Student: The target is a peptidase domain protein from Methanomicrobiaceae.

Target sequence: MITCTASAQIIEEKNGYIVRSGYDVEEETGVLSMNSLASSLYSIRQGDINYHSNYVSSGKTLITYDVDWGDSDNDLGLQVVTPDGTYLGYYHDSIDGSTDGRIYLEISNPGDLSSGSWKGRVRGYSVSGTEYYDWEVIAA

Starting minibinder: MILSVRILTRPYRSRDGNYPLKIIIFVAERGDDGRVRHYRYRIYFYERDGRYYIAEVEVAADQ

The predicted pose of the binder on its target:
Amino acid sequence: MITCTASAQIIEEKNGYIVRSGYDVEEETGVLSMNSLASSLYSIRQGDINYHSNYVSSGKTLITYDVDWGDSDNDLGLQVVTPDGTYLGYYHDSIDGSTDGRIYLEISNPGDLSSGSWKGRVRGYSVSGTEYYDWEVIAA
Amino acid sequence: MILSVRILTRPYRSRDGNYPLKIIIFVAERGDDGRVRHYRYRIYFYERDGRYYIAEVEVAADQ
Repeated sequence: MITCTASAQIIEEKNGYIVRSGYDVEEETGVLSMNSLASSLYSIRQGDINYHSNYVSSGKTLITYDVDWGDSDNDLGLQVVTPDGTYLGYYHDSIDGSTDGRIYLEISNPGDLSSGSWKGRVRGYSVSGTEYYDWEVIAA
Repeated sequence: MILSVRILTRPYRSRDGNYPLKIIIFVAERGDDGRVRHYRYRIYFYERDGRYYIAEVEVAADQ
């Protein structure tokens, strides 16, 4: 029997979507495709909003967002907009109880996720100079 | 000339692989032309016998 002693915390429930944050290695033992997404280095300055879009095919049950800049002195926020028009966030790195310069989200709902374009908006709430971040989005 | 390096060590969760570790490296570098360029490396590792081995490397630059 595998006992899970810690799991991602629910940070928002809206229109059937459940947004979780936090690390639980045992909970994330699932299999992810390592297919390369087109990769670019992203940068952001104070007050900017960067727009990201990821297509999610039908039959997916979980989408994860991993926005990582690693600098707790800069404050970035992430908003997710579902294909059916649900606005989630903005979320900040403090949502998991740690200011480590990372926003990690797991989003699910009771059924399959809405298929279509899932939008992510990264906003520079407090940024000195130019901040760089990694953008990794996976639907499973 | 390397101007700065930021190394982020992250537990990595994978539903289809056994990659317990991800490292993200941001590099700022001055080229021979005097311009500063920024790179991001994302490195996935697998673990075997208490050692980590590189599974995949992804590289991007600012453009």

Tutor: Every structure and binding outcome here is a computer prediction rather than a measurement.

Student: Is the Ala61Gly variant a stronger binder than the starting template?

Tutor: No, it is predicted to be equivalent. Ala61, on the binder's fourth strand, only grazes target Leu41, and glycine does the same, so the methyl group seems to add little. The template stays.

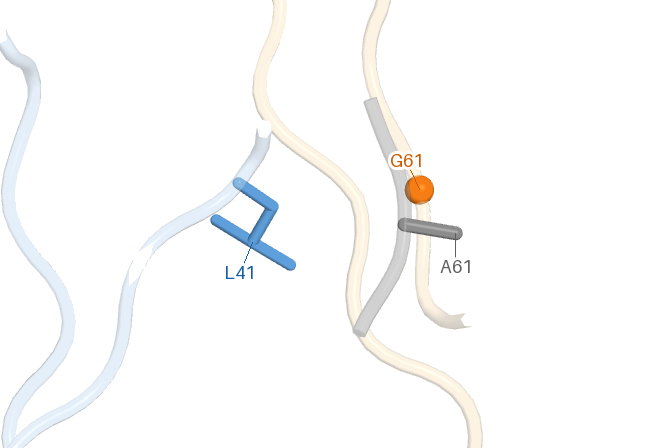
Ala61Gly beside target Leu41, with the old side chain gray, the new one orange and target residues blue. Throughout, dashed lines are the polar contacts of just the one model drawn; some don't hold up in repeat predictions, and the text doesn't count them.

Student: Does Glu56Asp bind more tightly?

Tutor: No, about as tightly in the model, so it is not kept. Glu56, also on strand four, brushes target Met34, while the shorter aspartate makes no lasting contact. Elsewhere, binder Arg13 loses target Tyr23 and Glu106 at no apparent cost.

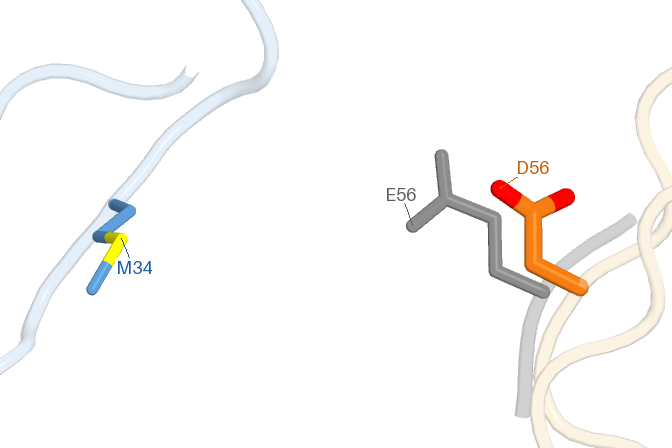
Glu56Asp with target Met34.

Student: Which way does binding move with Pro11Gln, Tyr19Phe and Glu58Arg?

Tutor: Predicted binding goes down. In the template, Pro11 on strand one lightly touches target Tyr23 and Arg102, loop residue Tyr19 rests on target Met34, and Glu58 has no steady partner. The variant cannot be placed reliably, and no single mutation can be blamed.

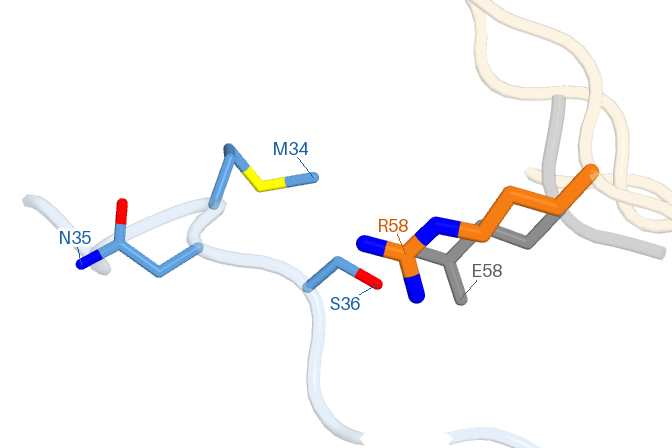
Glu58Arg laid onto the template's pose, near target Met34, Asn35 and Ser36.

Student: Are Arg10Lys, Gly17Gln and Asp62Thr together positive, negative or null for affinity?

Tutor: Negative, the prediction suggests, and the binding position becomes uncertain. Arg10 on strand one forms salt bridges with target Asp68 and Asp100 and hydrogen-bonds to the latter's backbone. Lysine keeps the charge but may not span that network. The loop mutations could also matter: Gly17 lies near target Val31 and Leu32, and Asp62 against target Leu41 and Tyr132.

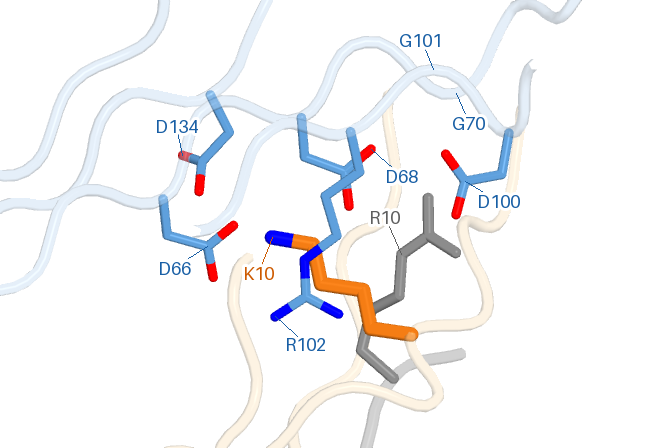
Arg10Lys among target Asp68, Asp100 and Arg102.

Student: Would you expect Arg6Tyr with Asp16Phe to help the binder engage?

Tutor: No, it is expected to hinder engagement severely, leaving no dependable pose. Arg6 on strand one pairs with target Asp71 and Glu131, while loop residue Asp16 hydrogen-bonds along the target backbone from Val31 to Met34. Bulky, uncharged rings plausibly suit these polar jobs poorly, though their effects cannot be separated.

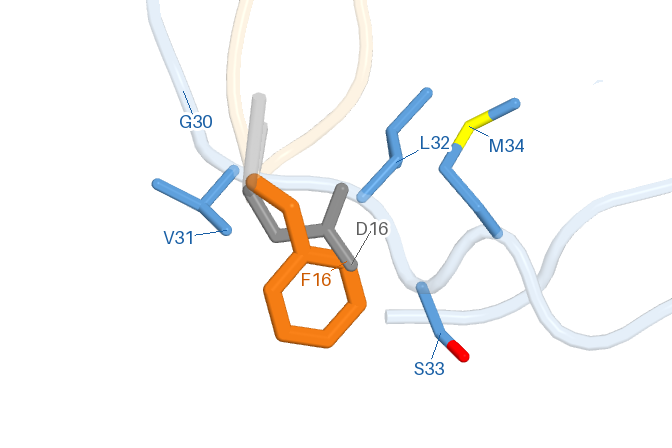
Asp16Phe laid onto the template's pose, beside target Gly30 through Met34.

Student: Do Thr9Pro and Arg15Leu make a stronger binder?

Tutor: No, the computed result is equivalent, and the template stays. Binder position 9 has no steady contact either way. In the loop, Arg15 lies against target Leu62, whereas leucine meets target Val31 and Leu32, perhaps an even trade.

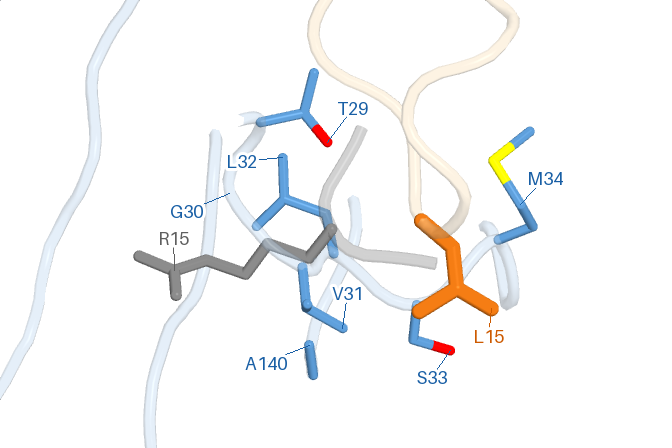
Arg15Leu with target Val31, Leu32 and their neighbors.

Student: Does the variant with Asp16His and Arg42Asn bind more tightly?

Tutor: No, far less tightly by prediction, with no trustworthy placement. It removes both the Asp16 carboxylate beside the target backbone and the charge that Arg42, on strand three, offers target Asp134. Both variants replacing Asp16 fare very poorly, but each also removes a salt-bridging arginine, so the cause is unresolved.

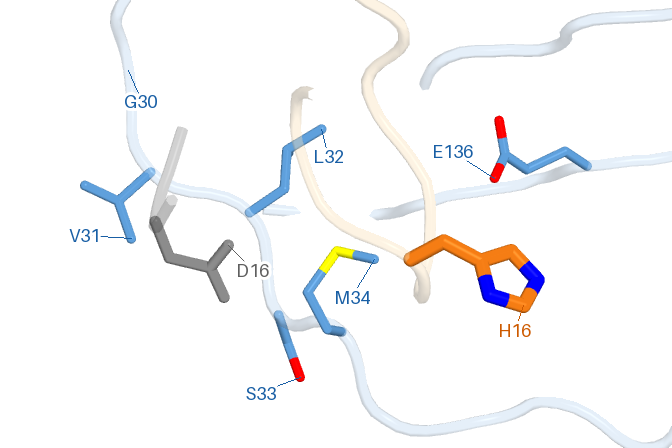
Asp16His laid onto the template's pose, near target Val31 through Met34 and Glu136.

Student: In which direction do Arg15Pro and Tyr19Leu take binding?

Tutor: Upward in the model, and this becomes the template. Pro15 keeps arginine's contact with target Leu62 and adds Thr64 and Ile138. Leu19 sits on target Leu32, where tyrosine sat on Met34. Compact nonpolar residues may seat this loop better, though neither earns the credit alone. Binder Pro11 also gains a backbone hydrogen bond to target Arg102, but that appears without benefit in the Thr9Pro, Arg15Leu variant too.

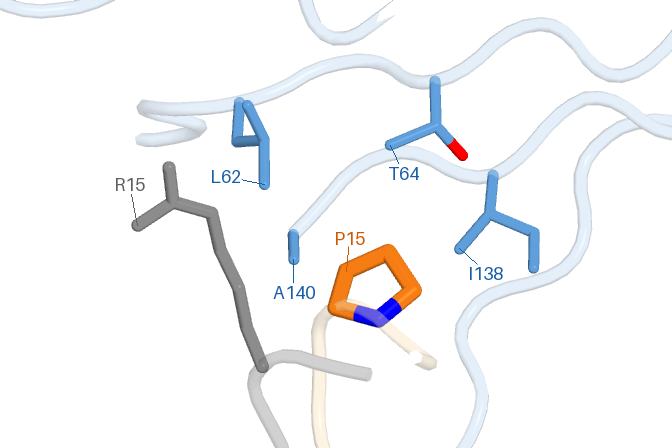
Arg15Pro, with the old binder laid onto the new pose, near target Leu62, Thr64, Ile138 and Ala140.

Student: How would you rate Tyr46Lys for affinity?

Tutor: Most likely negative, going by the prediction. Neither residue at this third-strand position steadily touches the target, so direct contacts do not explain it. The effect may be indirect: binder Pro11 loses its bond to target Arg102, and binder Asp62 leaves target Tyr132.

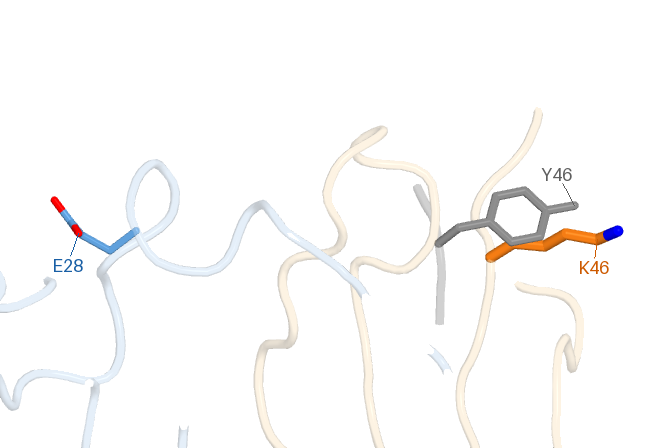
Tyr46Lys with target Glu28.

Student: Should Arg10Asn help engagement?

Tutor: No, it is predicted to hinder it, and the pose becomes uncertain. Short, neutral asparagine cannot reproduce arginine's salt bridges to target Asp68 and Asp100. As a lone mutation, it suggests that Arg10 is worth having despite the like charge of target Arg102 nearby.

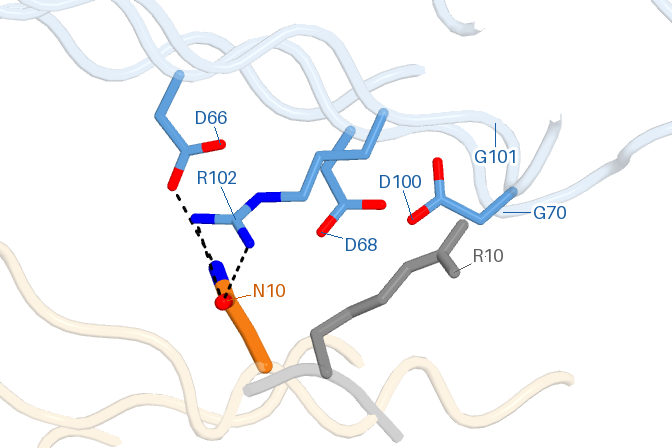
Arg10Asn among target Asp68, Asp100 and Arg102.

Student: Is Asp62Val a stronger binder than the template?

Tutor: Yes, it is modelled as stronger and is carried forward. Near the binder's C-terminus, the template's aspartate rests only on target Tyr132. Valine keeps that contact and adds target Leu41, Tyr42 and Ser43. This largely nonpolar patch probably favors a small hydrophobic group over a charge that prefers water.

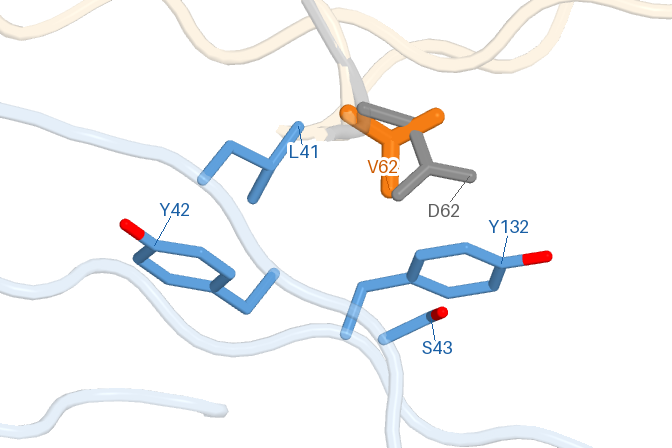
Asp62Val with target Leu41, Tyr42, Ser43 and Tyr132.

Student: Does Gln63Gly bind more tightly?

Tutor: No, less tightly in the prediction. Both versions of the binder's terminal residue make a backbone hydrogen bond with target Leu41, but only glutamine lies against target Tyr42. Losing that packing, or loosening the tail, may explain the drop.

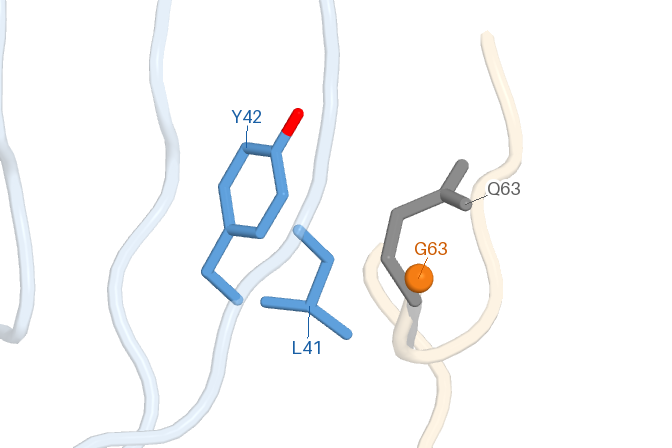
Gln63Gly beside target Leu41 and Tyr42.

Student: Which way does binding go with Arg6Lys, Asn18Arg and Ile24Leu?

Tutor: Computed binding improves, and all three enter the template. On strand two, Leu24 settles against target Asp68 and Asp134, which isoleucine only skims, perhaps because leucine branches farther out. Lys6 retains the bonds to target Glu131 and the Trp69 backbone but loses the salt bridge to Asp71. Binder position 18 has no steady contact before or after.

Elsewhere, binder Tyr12 gains target Glu136, while binder Phe26 loses target Trp69 and Asp134. The improvement belongs to the combination.

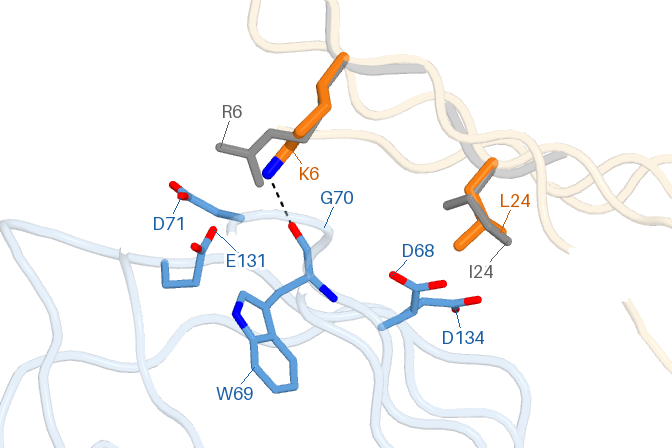
Arg6Lys and Ile24Leu with target Asp68, Trp69, Asp71, Glu131 and Asp134.

Student: Is Arg40Tyr positive, negative or null for affinity?

Tutor: Strongly negative, by prediction, with no reliable pose. Arg40 on strand three lies against target Leu41 and forms a salt bridge with Asp134. Tyrosine offers packing surface but no positive charge, and its rigid ring may fit poorly.

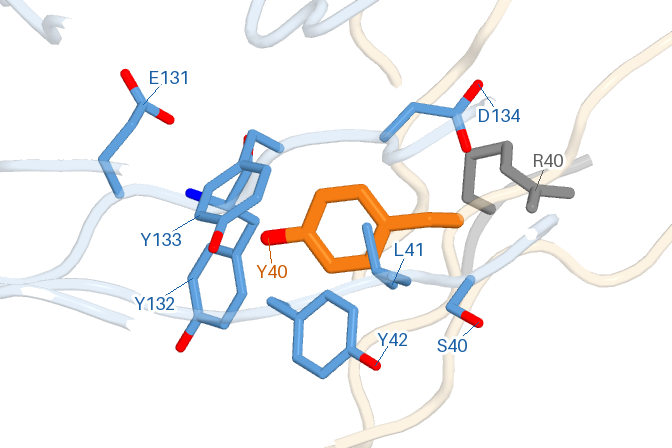
Arg40Tyr laid onto the template's pose, near target Leu41, Tyr132 and Asp134.

Student: Would Arg10His with Lys22Phe help the binder engage?

Tutor: No, modelled engagement is far worse, and no clear placement emerges. Arg10 pairs with target Asp68 and Asp100, and Lys22 on strand two with target Asp66 and Glu136. Mostly neutral histidine and nonpolar phenylalanine probably leave those acids without partners, though each one's share is unknown.

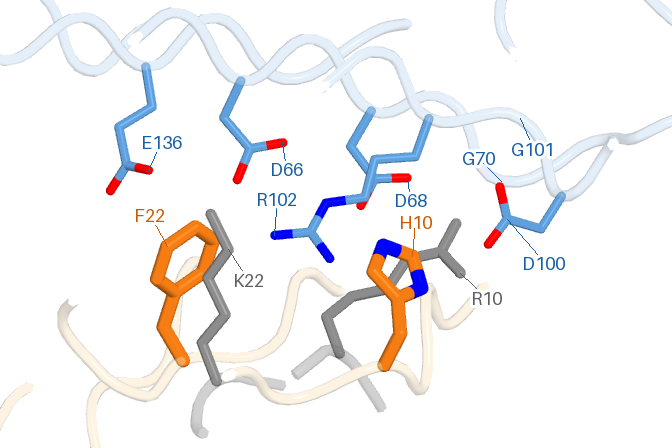
Arg10His and Lys22Phe laid onto the template's pose, near target Asp66, Asp68, Asp100 and Glu136.

Student: Is Leu24Phe a stronger binder?

Tutor: No, it is predicted to be weaker. Phenylalanine contacts target Asp68 and Asp134 as leucine does, but binder Lys6 loses its salt bridge to target Glu131, and binder Phe26 leaves target Tyr133. The larger ring may nudge its neighbors out of position.

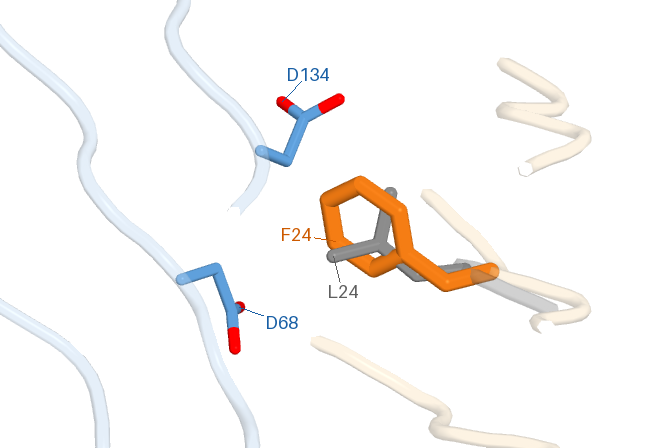
Leu24Phe with target Asp68 and Asp134.

Student: Which design is best overall?

Tutor: The template carrying Arg6Lys, Arg15Pro, Asn18Arg, Tyr19Leu, Ile24Leu and Asp62Val. Its predicted binding is far better than the starting design's, and its interface is modelled with confidence.

Final sequence: MILSVKILTRPYRSPDGRLPLKILIFVAERGDDGRVRHYRYRIYFYERDGRYYIAEVEVAAVQ

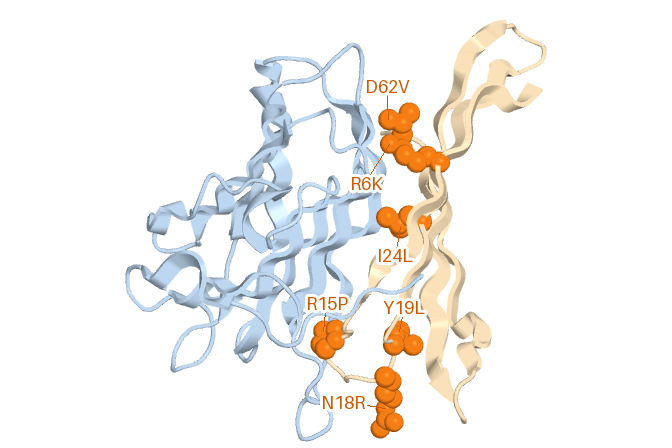
The whole final complex, with the target pale blue, the binder pale orange and side chains that differ from the start as orange spheres.

Student: What does this target want from a binder?

Tutor: The predictions favor long, positive side chains facing its acidic surface. Binder Arg10 pairs with target Asp68 and Asp100, and binder Arg40 with target Asp134; single mutations support both. Binder Lys22 and Arg42 extend the network across target Asp66, Asp134 and Glu136, and binder Lys6 reaches target Glu131, though these are only changed in combinations.

They also favor modestly sized nonpolar residues, most clearly binder Val62 on the target's Leu41, Tyr42 and Tyr132 patch, with binder Gln63 alongside. Leucine at binder position 24 outperforms phenylalanine, and Pro15 with Leu19 helps as a pair.

In the binder, the predictions argue against neutral replacements for the salt-bridging residues, aspartate at 62, glycine at 63, lysine at 46 and a bulky ring at 24 or, less certainly, at 16.